# Antibody swaps against a Bacteriovorax nuclease-domain protein

The target was the Phage-Barnase-EndoU-ColicinE5/D-RelE like nuclease 3 domain-containing protein from unclassified Bacteriovorax.

Target sequence, possibly a single domain of the protein: MKPTSLSEIKISPANIGIALITKLEIDLVHVNYGLDCNTKKYKGKARSNFSEVEIANIFSSLEGLFLNPTGKKDEYLYFAYKIKYLKKFHLLAFCIHKNSINTAGIITLYKIKN

Starting antibody Fv, with heavy (H:) and light (L:) chains each numbered sequentially: VH: QVQLQESGPGLVKPSETLSLTCTVSGGSVSSSDYFWGWIRQPPGKGLEWIGSIYVGVITFYNPSLKSRVTISVDTSKNQFSLKMNSMTAADTAVYYCAREPVPTITERRRDAAGLLDYWGQGTLVTVSS VL: QSALTQPPSVSGAPGQRVAISCTGSSANIGGGNSVHWYQQLPRTAPKLLIYGSDKRPSGVPDRFSGSQSGTSASLVITGLQPEDEADYFCQSYDRNNQYGVFGTGTKVTVL

Predicted complex (target, then binder):
């Protein structure tokens, strides 16, 4: 199945220690609705309404932090962190392919309650 | 508070597959705030991380075990499970499930990845003919 | 994979101070990664004792403290009590393994 909302955007470079990220790959439907891992369907209600620009700004706020991958599978390094953006905590998950280390694939972003 | 409880057989024959389930109560297994993990401890020995699942995203495995381990989730039952193939006597251990919070980053701090804040009681699995 | 090194055992009388070292490498503790400590009472599951190198969860007495410097970390128990007799494990994220590796474990004996 080909993604229909996948886009690639350039960002202000963000040095996260192990890589200098200059591009994001984003599927906004996946970010704002989420995918149910059991049913492989998007949830029926949006959990957020992030724009590509907002996601880019959130990611660029990681500049200067040394981030350890939270896991590795195949040729990907995975990152999942609670980060503070505009005084609110957000959960951000992304991955980096070892052969394309300047591009981060955004997996999920949402605002954390409590 | 969150509680985790392992269930499954206590005895497995050599070469067979171990299947364990962790039931989560007081919280949701599908929360993106947590990884859910399996750890084992051979009798009288140390702790070995087996793997963890970030639900809806990815499953991570200890490289020494990854060829024979599968971790899965059933969100309708609020459970996650471990399957380990080709069991041998060396796999005799107490098996624990545990919760791992997604690490928090604040300015000027290293992350706290790997933290296991709640553990199940553990279940002894003996591999014996 | 690689384990963090701990002394196999330490002992002390009630009321005394004991310290447990946890030695790693530049890939984990030496890279500035936090150290977590778990207490495992006899025939029970491990329980979080110290996280983030020096923080105590609610319910952990202040006689337990942790610190980190260089490639090593330390758990200190002051005012040693009989109920502190247990195994203690450190843990730190390791960038080569890309998960939290455990220490070899230390048995604390209360004399």
């Amino acid at each position: 199945m080909k993604p229909t909302s996948l886009s690639e955007i350039k960002i202000s470079p963000a040095n996260i220690g192990i890589a200098l990220i200059t591009k994001l790959e984003i599927d906004l439907v996946h970010v704002n609705y989420g995918l149910d891992c059991n049913t492989k369907k998007y949830k029926g209600k949006a959990r957020s309404n992030f724009s590509e620009v907002e996601i880019a700004n959130i990611f660029s706020s990681l500049e200067g932090l040394f981030l350890n991958p939270t896991g590795k599978k195949d040729e990907y390094l995975y990152f999942a962190y609670k980060i503070k953006y505009l005084k609110k905590f957000h959960l951000l998950a992304f991955c980096i392919h070892k052969n394309s280390i300047n591009t981060a694939g955004i997996i999920t972003l949402y605002k954390i309650k409590n | 508070q969150v509680q985790l409880q392992e269930s499954g057989p206590g005895l497995v024959k050599p070469s067979e597959t171990l299947s364990l389930t962790c039931t989560v109560s007081g919280g949701s297994v599908s929360s993106s705030d947590y990884f859910w993990g399996w750890i084992r401890q051979p009798p009288g020995k140390g702790l070995e991380w087996i793997g963890s699942i970030y639900v809806g995203v990815i499953t991570f495995y200890n490289p020494s075990l990854k060829s024979r381990v599968t971790i899965s989730v059933d969100t309708s039952k609020n459970q996650f499970s471990l399957k380990m193939n080709s069991m041998t006597a060396a796999d005799t251990a107490v098996y624990y499930c545990a919760r791992e919070p997604v690490p928090t980053i604040t300015e000027r701090r290293r992350d706290a990845a790997g933290l296991l804040d709640y553990w199940g009681q553990g279940t002894l699995v003996t591999v014996s003919s | 994979q690689s384990a963090l090194t701990q002394p196999p055992s330490v002992s002390g009388a009630p009321g005394q101070r004991v310290a447990i070292s946890c030695t790693g490498s530049s890939a984990n503790i030496g890279g500035g990664n936090s150290v977590h400590w778990y207490q495992q009472l006899p025939r029970t599951a491990p329980k979080l004792l110290i996280y983030g190198s020096d923080k105590r969860p609610s319910g952990v007495p202040d006689r337990f403290s942790g610190s980190q410097s260089g490639t090593s970390a330390s758990l200190v128990i002051t005012g040693l009590q009989p109920e502190d007799e247990a195994d203690y494990f450190c843990q730190s994220y390791d960038r080569n393994n890309q998960y939290g590796v455990f220490g070899t474990g230390t048995k604390v004996t209360v004399l």

All structures and binding effects described here were computed, and only experiments could confirm them.

## The base of CDR-H3 and the CDR-H2 loop

Trial 1, H:E100R/L:N96S, was predicted to be advantageous relative to the starting design. At the base of CDR-H3, H:E100 had made no steady contact with the target, whereas arginine formed a hydrogen bond to the backbone of target T70. Arginine is longer than glutamate and can donate a hydrogen bond to a backbone carbonyl. Position L:96 in CDR-L3 stayed clear of the target, and nearby L:Y93 lost its hydrogen bond to the backbone of target P69. The arginine was the more plausible source of the gain, although neither swap was tested alone. Both were carried forward, and this variant became the reference, the running best against which new swaps were compared.

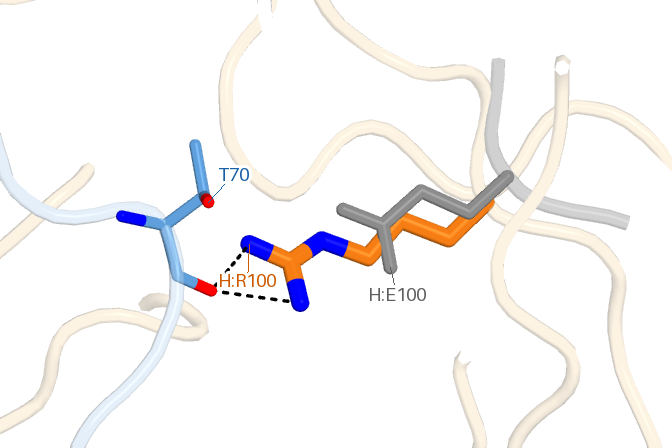
H:E100R beside target T70, with the old side chain in gray, the new one in orange and the target in blue. In every panel, a dashed line is a polar contact in that particular model; the text follows the consensus of the predictions, so the two can differ.

In trial 2, H:F60L/H:R108S was predicted to be damaging. In CDR-H2, the ring of H:F60 had rested against target G71, K72, K73 and Y78, but leucine reached only G71. Position H:108 in CDR-H3 had no lasting contact before or after. The likeliest reading was that a smaller, branched side chain could not cover the strand surface that a flat ring had covered. The reference was retained.

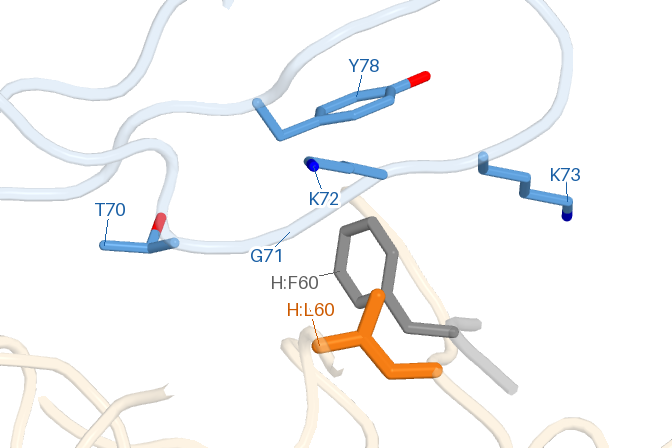
H:F60L with target T70, G71, K72, K73 and Y78.

The CDR-H2 pair of trial 3, H:V55I/H:I58P, was predicted to be severely damaging and was dropped. In the reference, H:V55 had no steady partner, while H:I58 lay against target K73 and Y78. The variant could not be placed reliably on the target, so its contacts were unknown. Proline restricts the backbone and lacks an amide hydrogen, so it may have distorted the loop as well as removing the isoleucine's contacts.

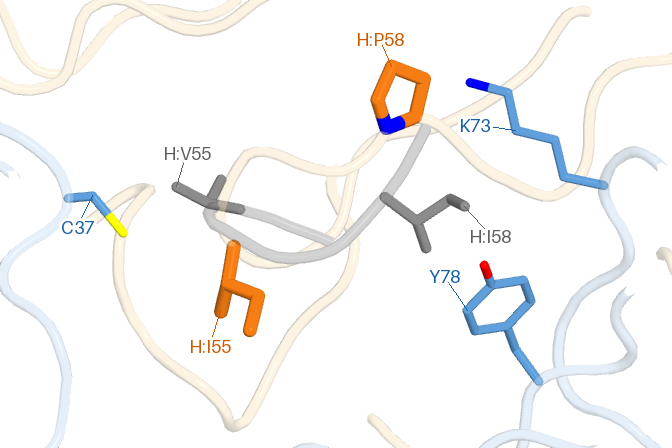
H:V55I/H:I58P laid onto the reference pose, with target C37, K73 and Y78.

## Heavy-chain loops across the target's strands

For trial 4, H:V55L/H:V102I, the predicted effect was strongly damaging, and the reference stood. H:V102 in CDR-H3 had touched target A80, Y81 and K82; isoleucine kept these and added L91. H:L55 did not engage the target. Elsewhere, H:S32 gained a hydrogen bond to target Y110, and H:I58 lost touch with target K73. These modest changes did not explain so large a penalty, and they showed that added contacts need not improve a prediction.

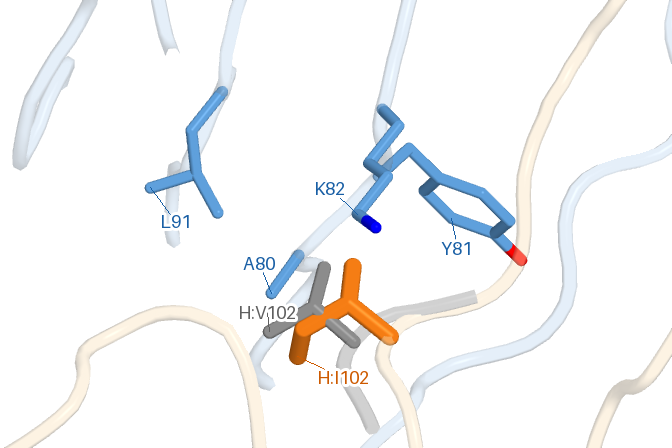
H:V102I with target A80, Y81, K82 and L91.

Trial 5 introduced H:S32D/H:V57F, which was predicted to be highly damaging and was not kept. H:S32 in CDR-H1 had sat against target Y110, and H:V57 in CDR-H2 against target I107. No dependable model of the new complex emerged. A charged aspartate beside an aromatic ring might have been costly to strip of water, and phenylalanine might have crowded a space that suited valine, but the two effects could not be separated.

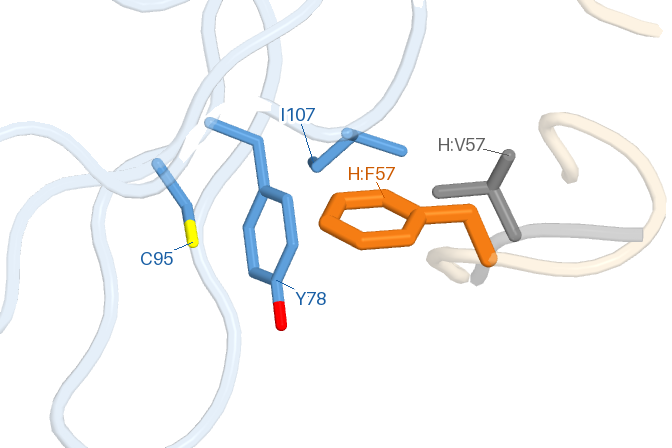
H:V57F superimposed on the reference pose, with target Y78, C95 and I107.

Combining H:S32D/H:V102I in trial 6 was also predicted to be severely damaging. The original serine had touched target Y110, and the valine target A80, Y81 and K82; the variant's placement was too uncertain to show what replaced these contacts. Each swap had now appeared in two heavily penalized pairs, which cast suspicion on both without isolating either. The reference kept its serine and valine.

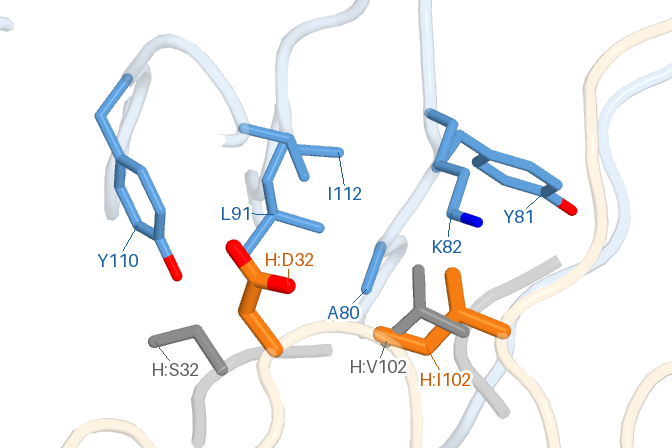
H:S32D/H:V102I with target A80, Y81, K82, L91, Y110 and I112.

Trial 7 changed neighboring CDR-H2 residues, H:T59W/H:F60T, with a strongly damaging predicted result. H:T59 had only grazed target K73, whereas tryptophan lay against it and made a backbone-to-backbone hydrogen bond with target K72. However, H:T60 merely brushed target T70 and G71, giving up the phenylalanine's broad coverage. The binder shifted, and H:I58 lost target K73. The gains at H:59 apparently could not replace the ring at H:60, though the bulky tryptophan may itself have driven the shift. Neither swap was adopted.

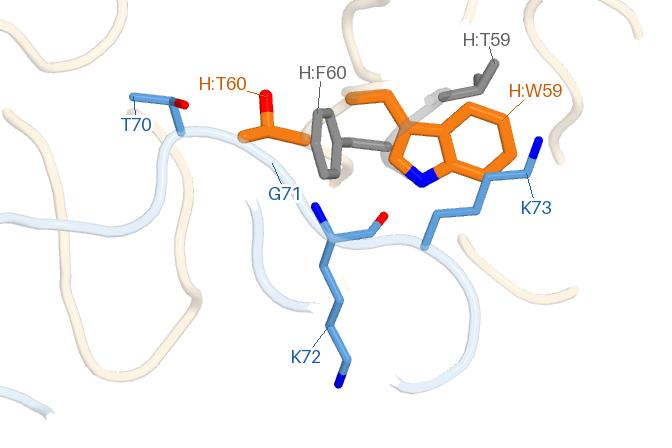
H:T59W/H:F60T with target T70, G71, K72 and K73, the reference binder laid onto the variant's pose.

The CDR-H3 swaps of trial 8, H:R100S/H:P103D, were predicted to be highly damaging and were discarded. H:R100 had bonded to the backbone of target T70. H:P103 had nestled against target T70 and Y81, with its backbone hydrogen-bonded to that of target K82. The variant had no trustworthy binding geometry. Serine was probably too short to replace the arginine's bond, and aspartate exchanged a rigid nonpolar ring for a charge, which may have loosened the backbone pairing.

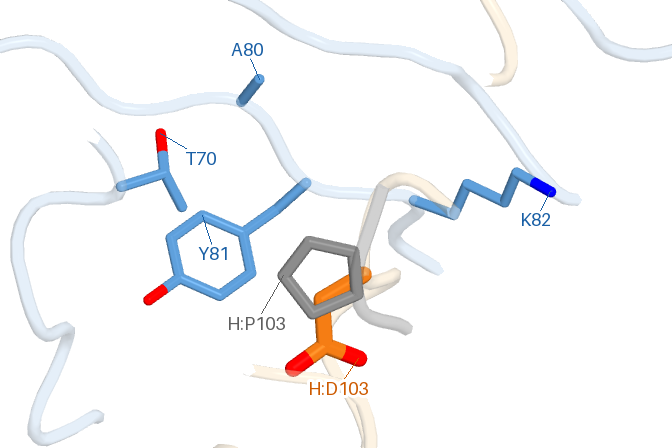
H:P103D laid onto the reference pose, with target T70, A80, Y81 and K82.

In trial 9, H:I58F/H:T104G was predicted to be severely damaging. Phenylalanine at H:58 kept target Y78 but traded K73 for I107. In CDR-H3, H:T104 had leaned on target K82 and F89, while glycine hardly reached K82. The binder moved, H:D33 lost target K82, and H:R109 picked up target F66. Extra bulk in one loop, extra flexibility in the other, or both could have unsettled the fit. The reference was unchanged.

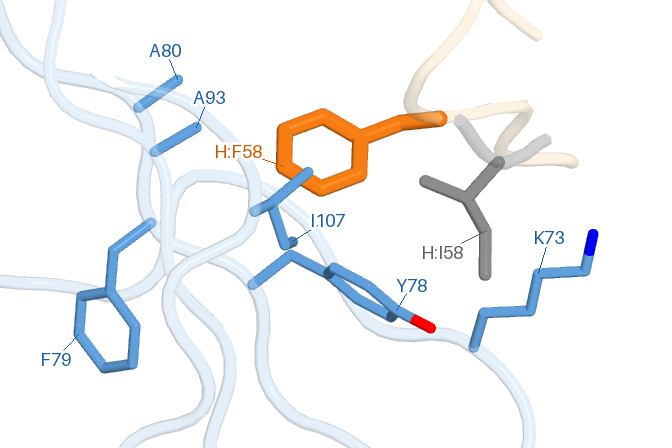
H:I58F with target K73, Y78, F79, A80, A93 and I107.

## CDR-L3 and the adjoining heavy-chain surface

Trial 10, H:F60L/L:Y93S, was predicted to be strongly damaging and was set aside. In the reference, H:F60 covered target G71, K72, K73 and Y78, and L:Y93 in CDR-L3 touched target N68. With both rings gone, the complex could not be modelled with confidence. The penalty exceeded that of trial 2, which shared H:F60L, suggesting that the tyrosine mattered in its own right.

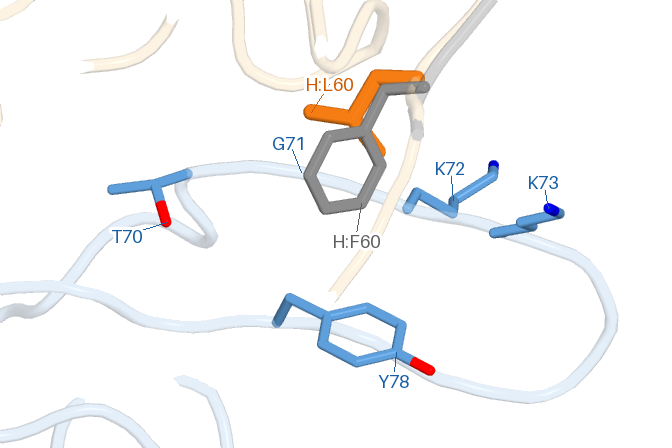
H:F60L superimposed on the reference pose, with target T70, G71, K72, K73 and Y78.

With H:F60L/H:R100K in trial 11, the predicted effect was again highly damaging. Leucine retained only target G71, lysine failed to keep the arginine's hydrogen bond to target T70, and the binder shifted. Comparison with the milder loss in trial 2 suggested that positive charge alone was insufficient at H:100, and that arginine's reach and bonding geometry counted. Neither swap went forward.

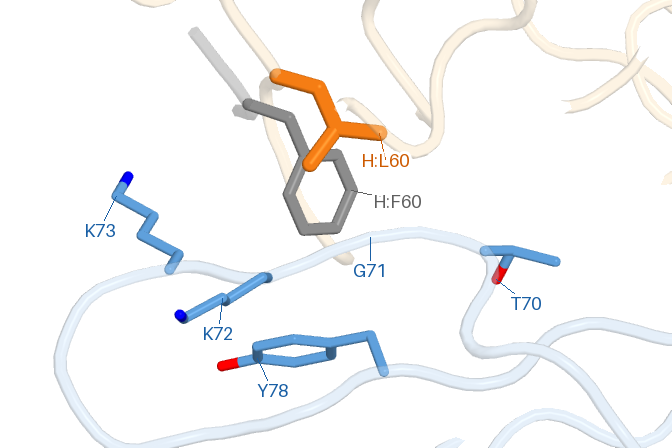
H:F60L beside target T70, G71, K72, K73 and Y78.

Trial 12 paired H:D33E/L:Q98Y and was predicted to be advantageous. H:D33 in CDR-H1 had simply touched target K82; glutamate, longer by one methylene group, also formed a salt bridge with it. In CDR-L3, L:Q98 had met target P69 and K72, and tyrosine extended that contact to G71 and L77. L:Y93 also regained its hydrogen bond to the backbone of target P69. Better charge pairing and a broader aromatic surface could each have contributed, and both swaps entered the new reference.

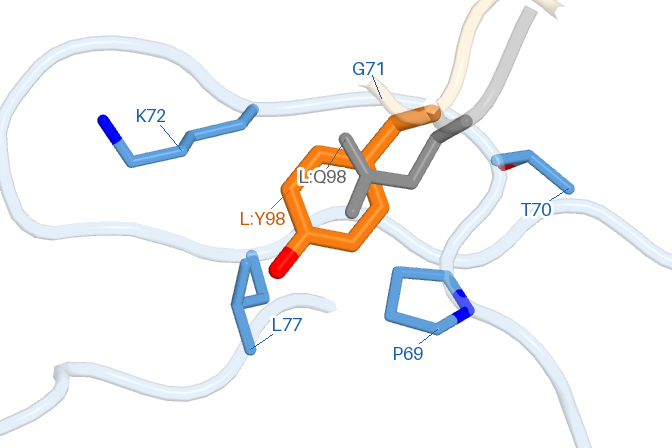
L:Q98Y with target P69, T70, G71, K72 and L77.

The swaps of trial 13, H:R109W/L:Y93F, were predicted to be damaging and were not retained. Position H:109 in CDR-H3 had no steady contact with either side chain. Phenylalanine at L:93 still rested on target N68 and P69 but, lacking the hydroxyl, lost the hydrogen bond to the P69 backbone. That loss was a plausible cause, although trial 1 had improved despite losing the same bond, and an indirect effect of the tryptophan remained possible.

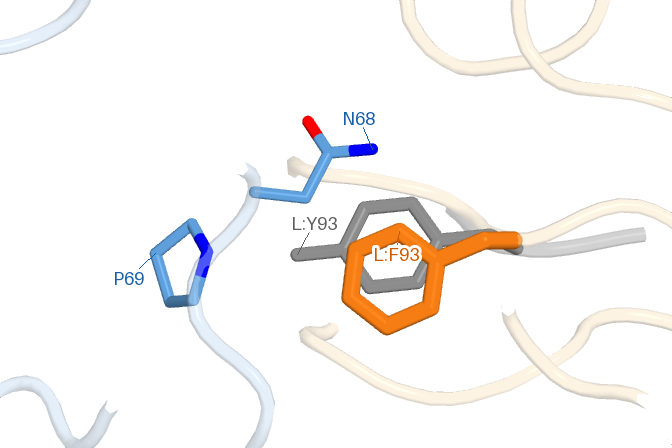
L:Y93F with target N68 and P69.

For trial 14, H:F35L/H:F60P, the computed effect was damaging, so the reference held. In CDR-H1, H:F35 had touched target A80, whereas leucine touched T70 instead. Proline at H:60 kept target G71 but lost K72 and Y78. The changes spread: H:V57 moved from target I107 to Y78, H:P103 lost target T70, and L:Y98 lost target G71. Like the other replacements of H:F60, proline covered less of the target, although the swap at H:35 may have shared responsibility.

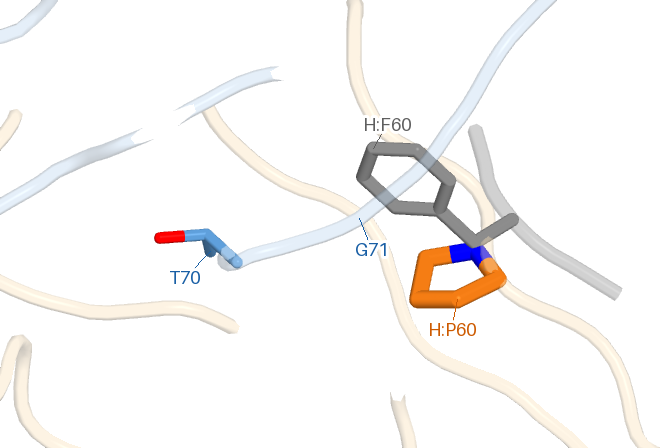
H:F60P with target T70 and G71, the reference binder laid onto the variant's pose.

## CDR-H3 along the target strand at K82

In trial 15, H:I105V/H:G114A was predicted to be advantageous, and the pair was carried into the reference. Valine preserved the isoleucine's contacts with the hydrophobic patch of target L65, L67, Y81 and I83, along with the backbone-to-backbone hydrogen bond to target K82. Position H:114 had no steady target contact in either form. The contacts therefore left the gain unexplained. Alanine may have stiffened CDR-H3, or valine may have fitted the patch more comfortably.

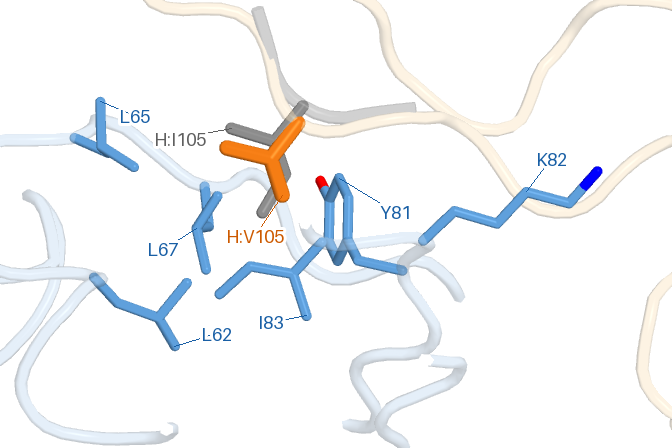
H:I105V with target L62, L65, L67, Y81, K82 and I83.

Trial 16, H:T104I/L:K55L, was predicted to be tolerated, with an essentially neutral effect. Isoleucine lay against target K82 as threonine had, and position L:55 in CDR-L2 remained out of steady contact. Threonine and isoleucine are both β-branched, so shape may have mattered more at H:104 than the hydroxyl, a reading consistent with the glycine variant of trial 9. With no clear gain, the reference stayed as it was.

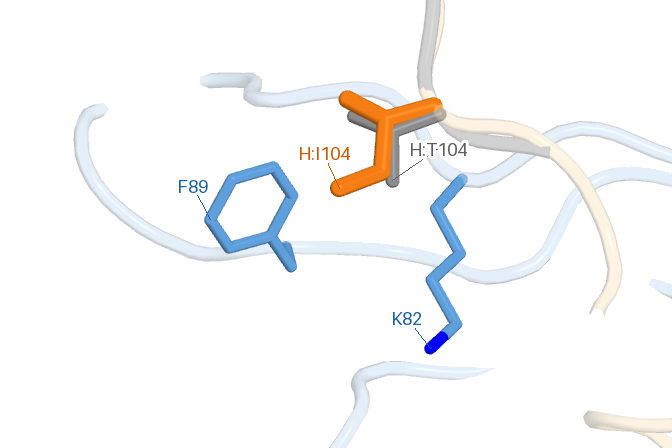
H:T104I with target K82 and F89.

## The whole interface

The best design was the reference from trial 15, carrying H:D33E/H:E100R/H:I105V/H:G114A/L:N96S/L:Q98Y. It was predicted to be far better than the starting antibody, and its interface was modelled with confidence.

Final sequence: VH: QVQLQESGPGLVKPSETLSLTCTVSGGSVSSSEYFWGWIRQPPGKGLEWIGSIYVGVITFYNPSLKSRVTISVDTSKNQFSLKMNSMTAADTAVYYCARRPVPTVTERRRDAAALLDYWGQGTLVTVSS VL: QSALTQPPSVSGAPGQRVAISCTGSSANIGGGNSVHWYQQLPRTAPKLLIYGSDKRPSGVPDRFSGSQSGTSASLVITGLQPEDEADYFCQSYDRSNYYGVFGTGTKVTVL

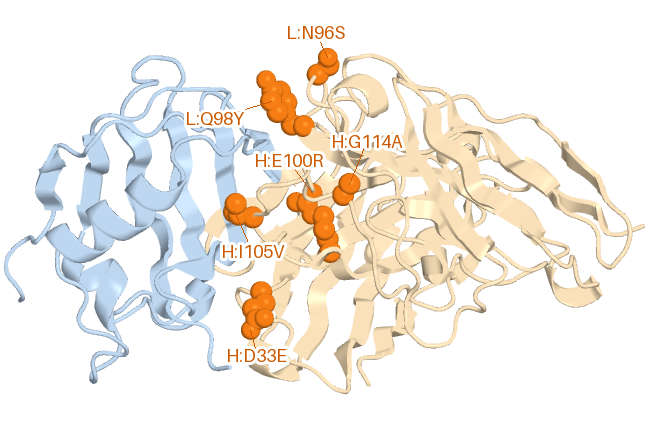
The whole final complex, with the target in pale blue, the binder in pale orange and the side chains that differ from the start as orange spheres.

The predictions favored a CDR-H3 that paired its backbone with target K82 through H:P103 and H:V105 and set a branched nonpolar side chain against target L65, L67, Y81 and I83. They also favored arginine at H:100 to reach the backbone of target T70, a β-branched residue at H:104, and glutamate at H:33 to pair with the charge of target K82. Along target N68 to K73, aromatic residues were preferred: phenylalanine at H:60 and tyrosines at L:93 and L:98.

Because every trial changed two residues, the lessons for single positions remained inferences. Within that limit, the predictions argued against removing the rings at H:35, H:60 or L:93, placing aspartate at H:32 or H:103, and putting proline at H:58 or glycine at H:104. At H:57, H:58 and H:102, where the binder lay across the target's strands, they favored keeping the existing valine, isoleucine and valine over adding bulk.